# Mutating a nanobody against molybdopterin converting factor

The target is the small subunit of molybdopterin converting factor from Actinomycetes.

Target sequence: MAEPGPVSGPRVVVVTLRYYAAARAAAGVDSEKVELPAPATVADALAVGVHRHGDVLERVLRRCSYLLGEVAVHTAATAVTDGDAIDVLPPFAGG

Starting nanobody, numbered sequentially along the chain: EVQLVESGGGVVQPGGSLRLSCVASRILLMLRIMAWYRQTPGNQRDWLATINTGGGTDYADSVKGRFTVSRDNAKNTVYLQMNSLRPEDTALYYCRDVVPKYWGQGTLVTVSS

Folding the sequences together gives this model.
């Protein structure tokens, strides 16, 4: 019995973007899953969000902070792995 | 419109090297997840390499160690350096902006004795 041939495609990870406050309003959804080729970063995930939702979200994201799991993201180049969640946190009201 | 234009293809002897280029209009490739694929007649496009927005790379096993993807942000260009070329590397080579699924027109690489 022959084994199936190798799958011709990049390795992928699936992460969840969770949008809060102004970011939720700009995205039009509370959360969404994004599929990315490995290796992937927080910046890669945000790029998918901007592609899907447009320039208003892009502007909001410039002022946001981010959590990866429960950990503050200090650089957008932070690596993500399959199943990770990214919280998108705009500054509060005084913004 | 966004356009991706591949170049650098040609005819090369086995064991030779080529560097392919992918240039984009209206987008900054440094902000994109970019990939290289190749296709032979009658077959699906095979993934070769990915470069993410942070510069991280990954390769298909068939080309790992022989091909290198890189990006020159100043020139808004993504490259595929192909070394130790083999006849089975003969194909039409495409670059791809992965997220919106934009493809270039392809550049032909022929490896023959």
């Amino acid at each position: 019995m022959a084994e199936p041939g190798p799958v011709s495609g990049p390795r992928v990870v699936v992460v969840t973007l969770r949008y809060y406050a102004a970011a939720r309003a700009a995205a039009g959804v509370d959360s969404e899953k994004v599929e990315l080729p490995a290796p992937a970063t927080v910046a890669d995930a945000l790029a998918v969000g901007v592609h899907r939702h447009g320039d208003v979200l892009e502007r909001v994201l410039r002022r946001c902070s981010y959590l990866l799991g429960e950990v503050a993201v200090h650089t957008a180049a932070t690596a993500v792995t399959d199943g990770d969640a990214i919280d998108v946190l705009p500054p509060f009201a005084g913004g | 419109e966004v356009q991706l234009v591949e170049s650098g293809g040609g005819v090369v002897q086995p064991g030779g090297s080529l560097r392919l280029s992918c240039v984009a209009s209206r987008i900054l490739l440094m902000l994109r997840i970019m990939a290289w694929y190749r296709q032979t007649p009658g077959n699906q496009r095979d993934w070769l390499a990915t470069i993410n927005t942070g510069g991280g790379t990954d390769y298909a096993d068939s080309v790992k160690g022989r091909f290198t993807v890189s990006r020159d942000n100043a020139k808004n260009t993504v490259y595929l350096q192909m070394n130790s070329l083999r006849p089975e590397d003969t194909a039409l080579y495409y670059c791809r902006d992965v997220v919106p699924k934009y493809w270039g027109q392809g550049t032909l690489v022929t490896v023959s004795s």

All structures and outcomes here come from computation, not from measurement.

## Met30Phe + Ile33Pro

The first mutant carries Met30Phe + Ile33Pro in CDR1, and it is predicted to bind more weakly than the starting design. The binder's Met30 has no stable partner, while Ile33 rests against target Pro37 and Asp44. The mutant cannot be placed reliably on the target, so there are no new contacts to explain the loss.

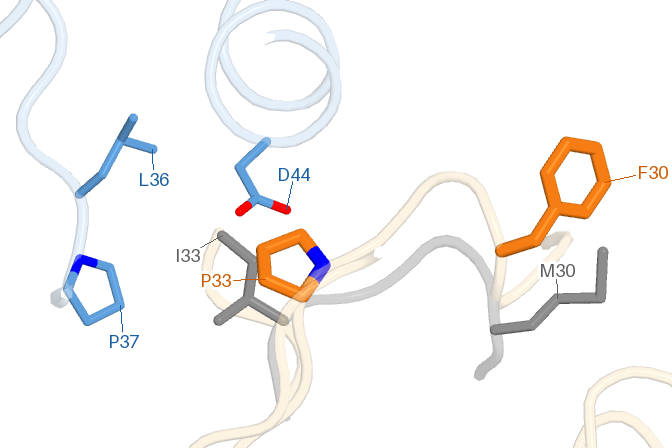
Met30Phe + Ile33Pro with target Leu36, Pro37 and Asp44, showing old side chains in gray, new ones in orange and target residues in blue. These views use one predicted model apiece and draw its polar contacts as dashes; the text counts only contacts that most of the models share.

## Met30Phe

Met30Phe alone is also expected to reduce affinity. A rigid aromatic ring replaces a flexible side chain that had no lasting contact to lose, yet the binding geometry becomes uncertain. The contacts do not say why, and the starting sequence remains the working design.

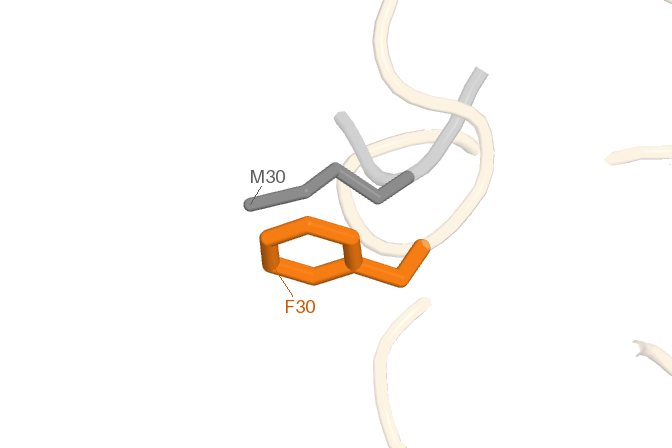
Met30Phe, with no target residue near enough to be drawn.

## Ile33Thr + Asp58Asn + Pro100Ser

The predicted effect of Ile33Thr + Asp58Asn + Pro100Ser is negative. In the working design, Ile33 meets target Pro37 and Asp44, Asp58 in CDR2 forms a salt bridge with target Arg11, and Pro100 in CDR3 leans on target His51. The mutant has no dependable placement. Losing nonpolar surface and losing a charge could each contribute.

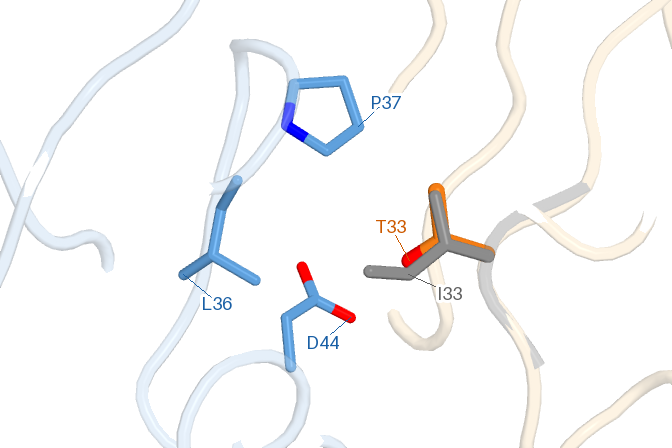
Ile33Thr, overlaid on the earlier design's pose, beside target Leu36, Pro37 and Asp44.

## Asn52Val

With Asn52Val in CDR2, predicted binding is weaker. The asparagine hydrogen-bonds to the backbone of target Pro39 and lies against target Asp44. Valine's side chain cannot make that bond, which may be why no convincing complex emerges.

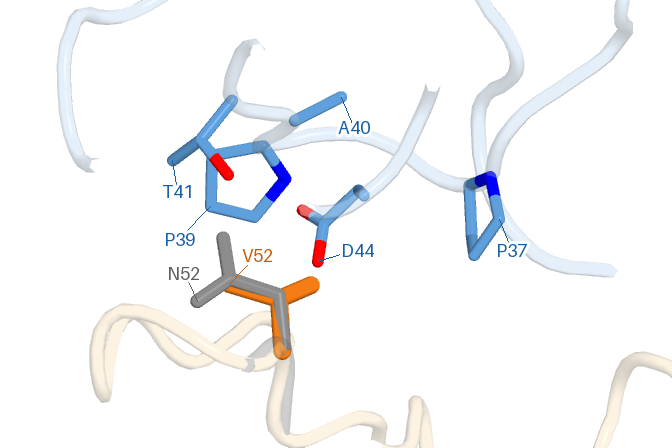
Asn52Val, overlaid on the earlier design's pose, with target Pro37, Pro39, Thr41 and Asp44.

## Ile33Pro + Pro100Ala

The Ile33Pro + Pro100Ala mutant is predicted to bind far more tightly, and it becomes the working design. Both mutated residues actually touch less of the target: Pro33 keeps target Asp44 but lets go of Pro37, and Ala100 only grazes target His51.

The gains appear elsewhere as the nanobody shifts. Binder Asn52 settles against target Pro39, binder Thr53 adds a hydrogen bond to target Thr41, and binder Val99 reaches target Ala47. Proline restricts the backbone, so adding one to CDR1 and removing one from CDR3 plausibly lets the loops seat better. Neither mutation can be credited alone.

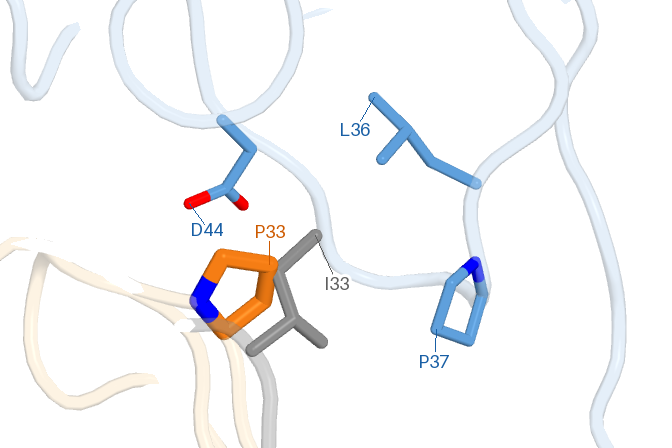
Ile33Pro next to target Leu36, Pro37 and Asp44.

## Pro33Ile + Gly54Ala + Ala100Pro

Pro33Ile + Gly54Ala + Ala100Pro, which restores two original residues and adds a methyl group in CDR2, is expected to reduce affinity sharply. Locally, contact increases: Ile33 regains target Pro37, Pro100 returns to target His51, and Ala54 sits against target Ala77, which glycine only brushed.

However, the contacts just gained by binder Asn52, Thr53 and Val99 all disappear. This suggests that the seating of the whole interface matters more than packing at the mutated sites. The working design keeps Pro33 and Ala100.

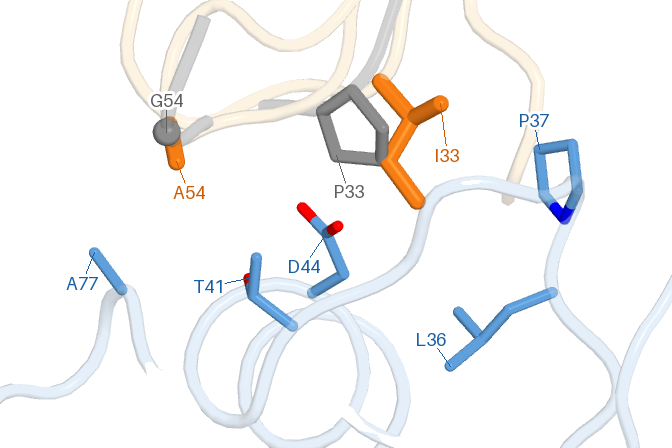
Pro33Ile + Gly54Ala with target Pro37, Thr41, Asp44 and Ala77.

## Gly54Ser + Val98Ile + Val99Asp

Predicted binding is much weaker for Gly54Ser + Val98Ile + Val99Asp. Beforehand, Gly54 skims target Thr41 and Ala77, Val98 in CDR3 covers target Pro37, and Val99 nestles against Ala47, Val48 and His51 on a target helix. Afterward, no arrangement is trustworthy. Burying aspartate's charge against that largely nonpolar patch is a likely cost, though the other mutations may share the blame.

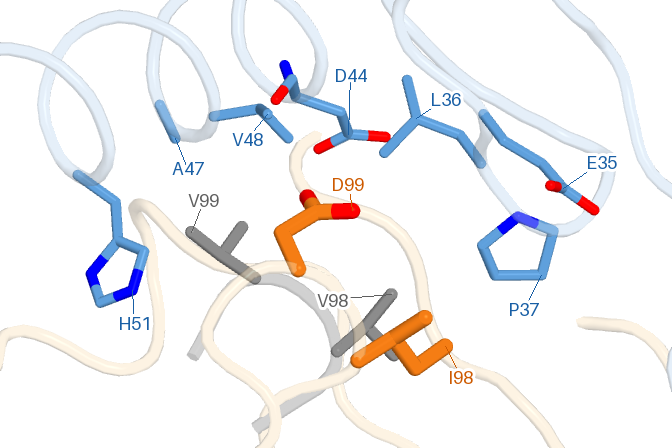
Val98Ile + Val99Asp, overlaid on the earlier design's pose, with target Pro37, Ala47, Val48 and His51.

## Asp58Asn + Val98Asp

Asp58Asn + Val98Asp is predicted to be very harmful. The first mutation removes the charge that pairs with target Arg11, and the second puts a carboxylate where valine met the hydrocarbon ring of target Pro37. Either could be costly, but the modelled complex is too uncertain to show new contacts.

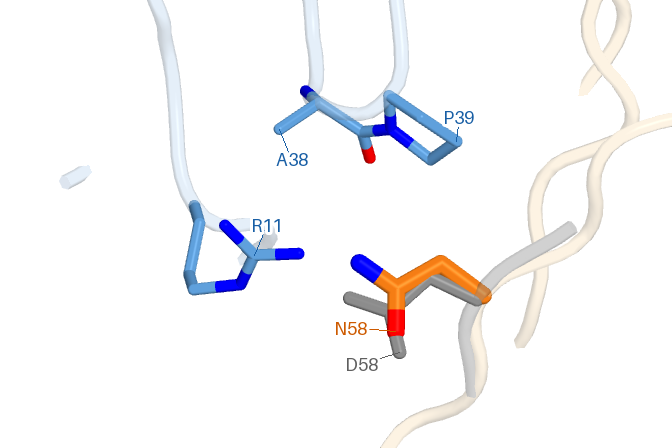
Asp58Asn, overlaid on the earlier design's pose, near target Arg11, Ala38 and Pro39.

## Gly54Ala + Val98Gln

For Gly54Ala + Val98Gln, the predicted effect is negative. The contacts give little reason for it: Ala54 gains a firmer touch on target Ala77, Gln98 still meets target Pro37, and the binder's framework Trp47 adds a backbone-to-backbone hydrogen bond with target Ser8. One possibility is that a polar amide suits the proline ring less well than valine does.

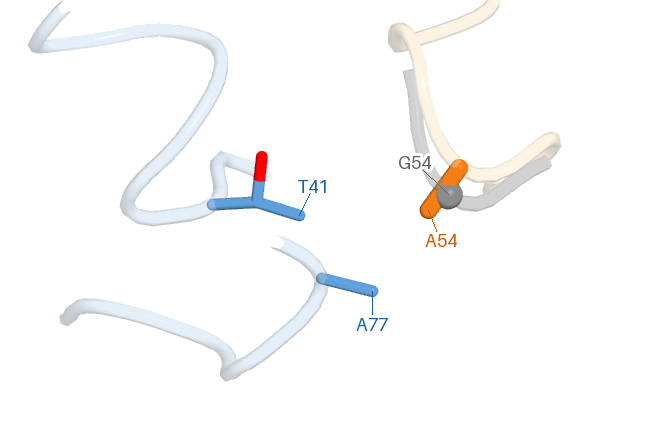
Gly54Ala beside target Thr41 and Ala77.

## Leu31Ile + Asp58Tyr

The Leu31Ile + Asp58Tyr mutant is predicted to bind far more weakly. Leu31 in CDR1 hardly reaches target Ala47, whereas Asp58 holds the salt bridge to target Arg11, which a neutral tyrosine cannot preserve. That loss may matter, as may isoleucine's branching close to the loop backbone. With no reliable structure for the mutant complex, the cause stays open.

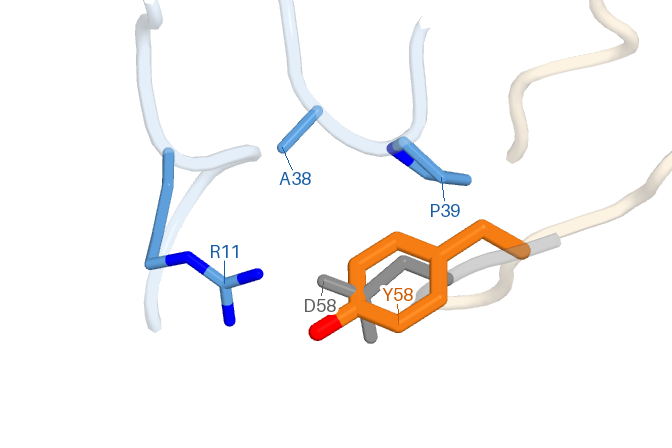
Asp58Tyr with target Arg11, Ala38 and Pro39.

## Asn52Tyr + Gly54Ser

Asn52Tyr + Gly54Ser, both in CDR2, is expected to reduce affinity greatly. Gly54 makes only glancing contact, but Asn52 fits against target Pro39 and hydrogen-bonds to its backbone. The mutant finds no clear binding position. Tyrosine is probably too long to reproduce that bond, in line with the earlier loss on substituting valine, although serine's part is not isolated.

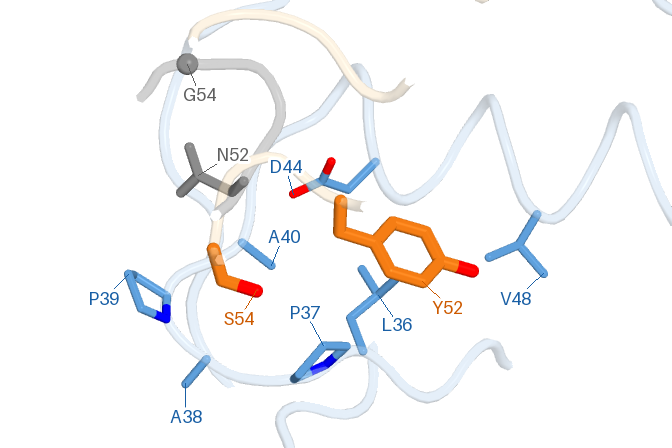
Asn52Tyr + Gly54Ser with target residues Leu36 through Ala40, Asp44 and Val48.

## Thr53Ser

Thr53Ser in CDR2 is expected to enhance affinity, and it joins Pro33 and Ala100 in the working design. Like threonine, serine hydrogen-bonds to target Thr41 and Asp44, and its backbone also bonds to that aspartate. The unchanged contacts do not explain the gain. Perhaps dropping the methyl group gives the hydroxyl more freedom to align with its partners.

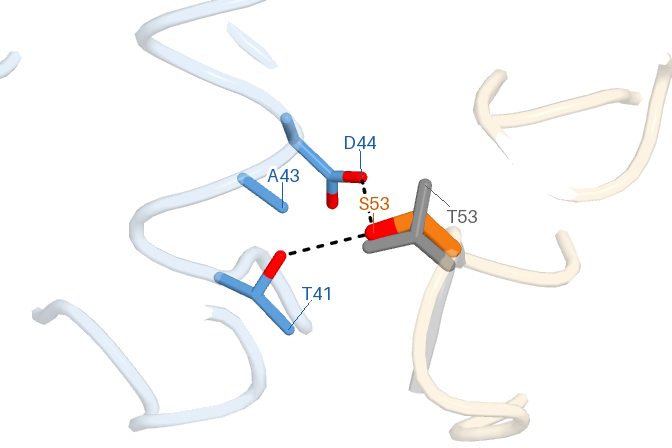
Thr53Ser with target Thr41, Ala43 and Asp44.

## Met30Phe + Gly54Ala + Val98Met

With Met30Phe + Gly54Ala + Val98Met, predicted binding is stronger, and all three mutations are carried forward. Where Met30 had no consistent contact, Phe30 lies on a hydrophobic patch formed by the target's helical residues Leu46, Ala47, Val50 and Leu61. Ala54 meets target Ala77, Met98 takes valine's place on target Pro37, and binder Pro33 now touches that proline too.

The aromatic packing is an appealing explanation, but this mutant does not isolate it. Met30Phe alone was predicted to be harmful in the starting design, so its value may depend on the residues around it.

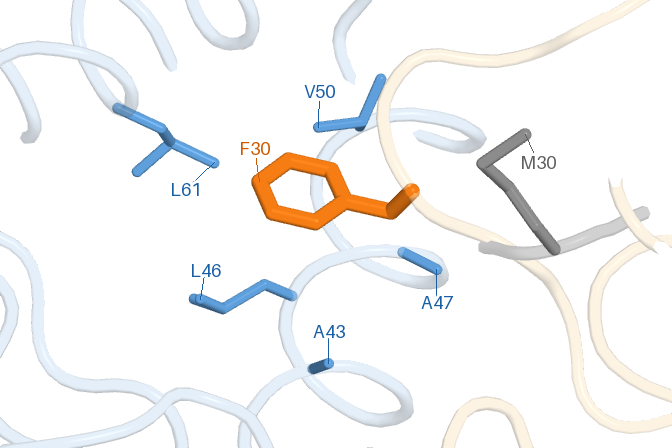
Met30Phe, with the old binder overlaid on the new pose, beside target Leu46, Ala47, Val50 and Leu61.

## Leu29Arg + Phe30Tyr + Ala100Gln

Leu29Arg + Phe30Tyr + Ala100Gln is predicted to be harmless but no real help, so the working design stays as it is. In CDR1, Arg29 turns leucine's packing against target Glu58 into a salt bridge, but it also lies against the like-charged target Arg62. Attraction and repulsion may offset each other. Tyr30 keeps the hydrophobic patch and adds target Glu58, while Gln100 touches target His51, as Ala100 does by this stage.

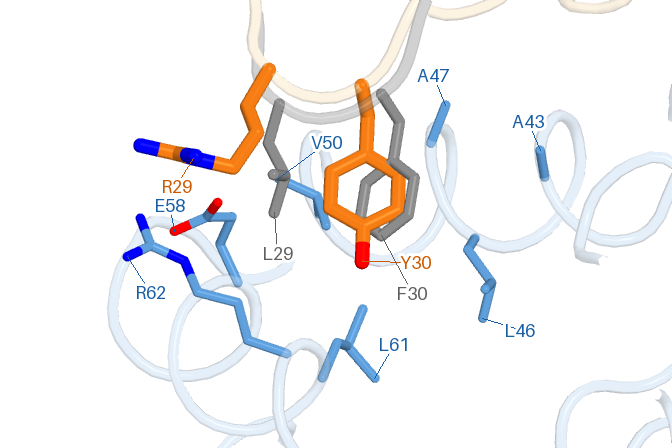
Leu29Arg + Phe30Tyr with target Leu46, Ala47, Val50, Glu58, Leu61 and Arg62.

## Pro33Phe + Met98Phe

The predicted effect of Pro33Phe + Met98Phe is strongly negative. Phe33 retains target Pro37 and Asp44 and adds Leu36 and Ala40, while Phe98 stays on target Pro37, so lost contacts are not the explanation. Two bulky rings may crowd the same target proline, or CDR1 may miss the backbone restraint of Pro33.

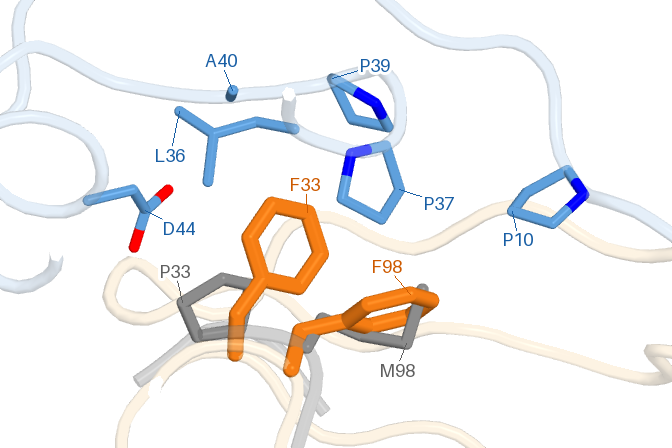
Pro33Phe + Met98Phe with target Leu36, Pro37, Ala40 and Asp44.

## Leu31Val + Ser53Lys + Asp58Tyr

Leu31Val + Ser53Lys + Asp58Tyr gives much weaker predicted binding. Leu31 is marginal at target Ala47, and binder Asp58 now only brushes target Ala38 and Pro39, without its earlier salt bridge. That makes Ser53Lys the main suspect, though the mutant has no credible placement to inspect. Despite a charge that complements target Asp44, a long lysine is unlikely to copy serine's short hydrogen bonds to that residue and target Thr41.

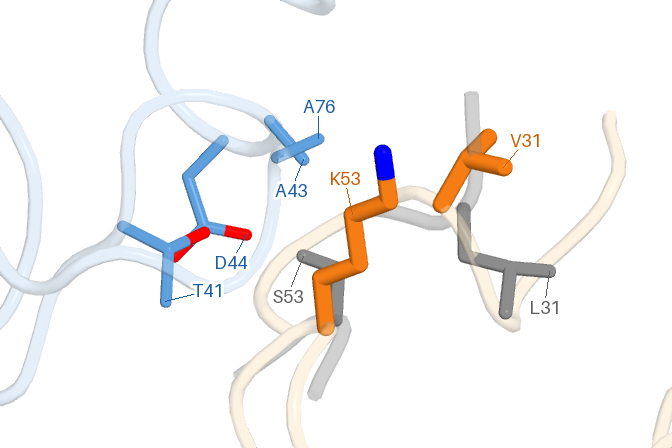
Leu31Val + Ser53Lys, overlaid on the earlier design's pose, with target Thr41, Ala43, Asp44 and Ala76.

## Pro33Ile + Met98Gln

The Pro33Ile + Met98Gln mutant is predicted to bind much more weakly. Ile33 still touches target Pro37 and Asp44, and Gln98 still meets target Pro37, but binder Val99 loses target Ala47. That contact also vanished in the earlier return to isoleucine, hinting that Pro33 helps position CDR3 on the target. Glutamine's polarity may add to the cost.

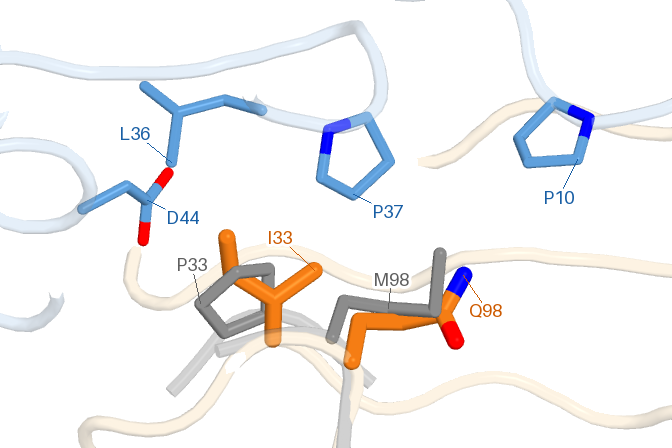
Pro33Ile + Met98Gln with target Pro10, Leu36, Pro37 and Asp44.

## Met30Phe + Ile33Pro + Thr53Ser + Gly54Ala + Val98Met + Pro100Ala

The best design overall carries these six mutations. It is predicted to bind far more tightly than the starting nanobody, and its interface is modelled with confidence.

Final sequence: EVQLVESGGGVVQPGGSLRLSCVASRILLFLRPMAWYRQTPGNQRDWLATINSAGGTDYADSVKGRFTVSRDNAKNTVYLQMNSLRPEDTALYYCRDMVAKYWGQGTLVTVSS

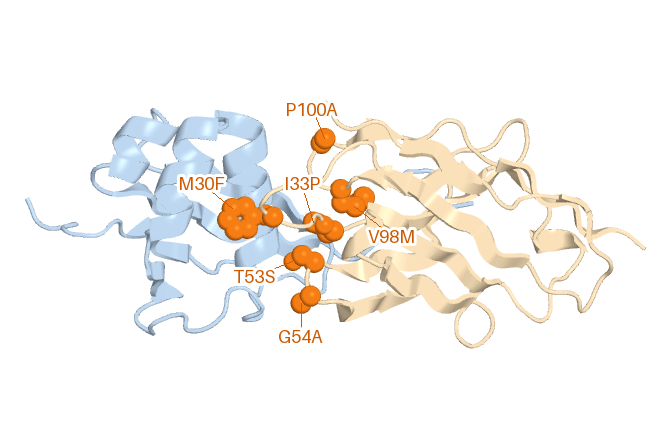
The final complex, with the target in pale blue, the binder in pale orange and side chains that differ from the start as orange spheres.

## What this target wants from a binder

The predictions favor compact hydrogen-bonding residues in CDR2: Asn52 for the backbone of target Pro39, and a small hydroxyl at position 53, preferably serine, for target Thr41 and Asp44.

Around that polar center, they favor nonpolar packing. Binder Phe30 covers target Leu46, Ala47, Val50 and Leu61, and binder Val99 meets target Ala47, Val48 and His51. The binder's Pro33, Thr50 and Met98 gather around target Pro37, while Ala54 touches target Ala77. Framework Gln44 and Trp47 extend the interface to target Val7, Gly9 and Pro10. The largest predicted gain comes from Pro33 together with Ala100, apparently through better seating of the loops, and Phe30 appears in an improved design only with that pair in place.

The predictions argue against replacing Asn52 or Pro33. They also disfavor lysine at binder position 53, aspartate at 98 or 99, glutamine or phenylalanine at 98, and asparagine or tyrosine at 58, although each of these was seen only alongside other mutations. Extra contact at a mutated site is a poor guide by itself, so check whether the rest of the modelled interface stays engaged.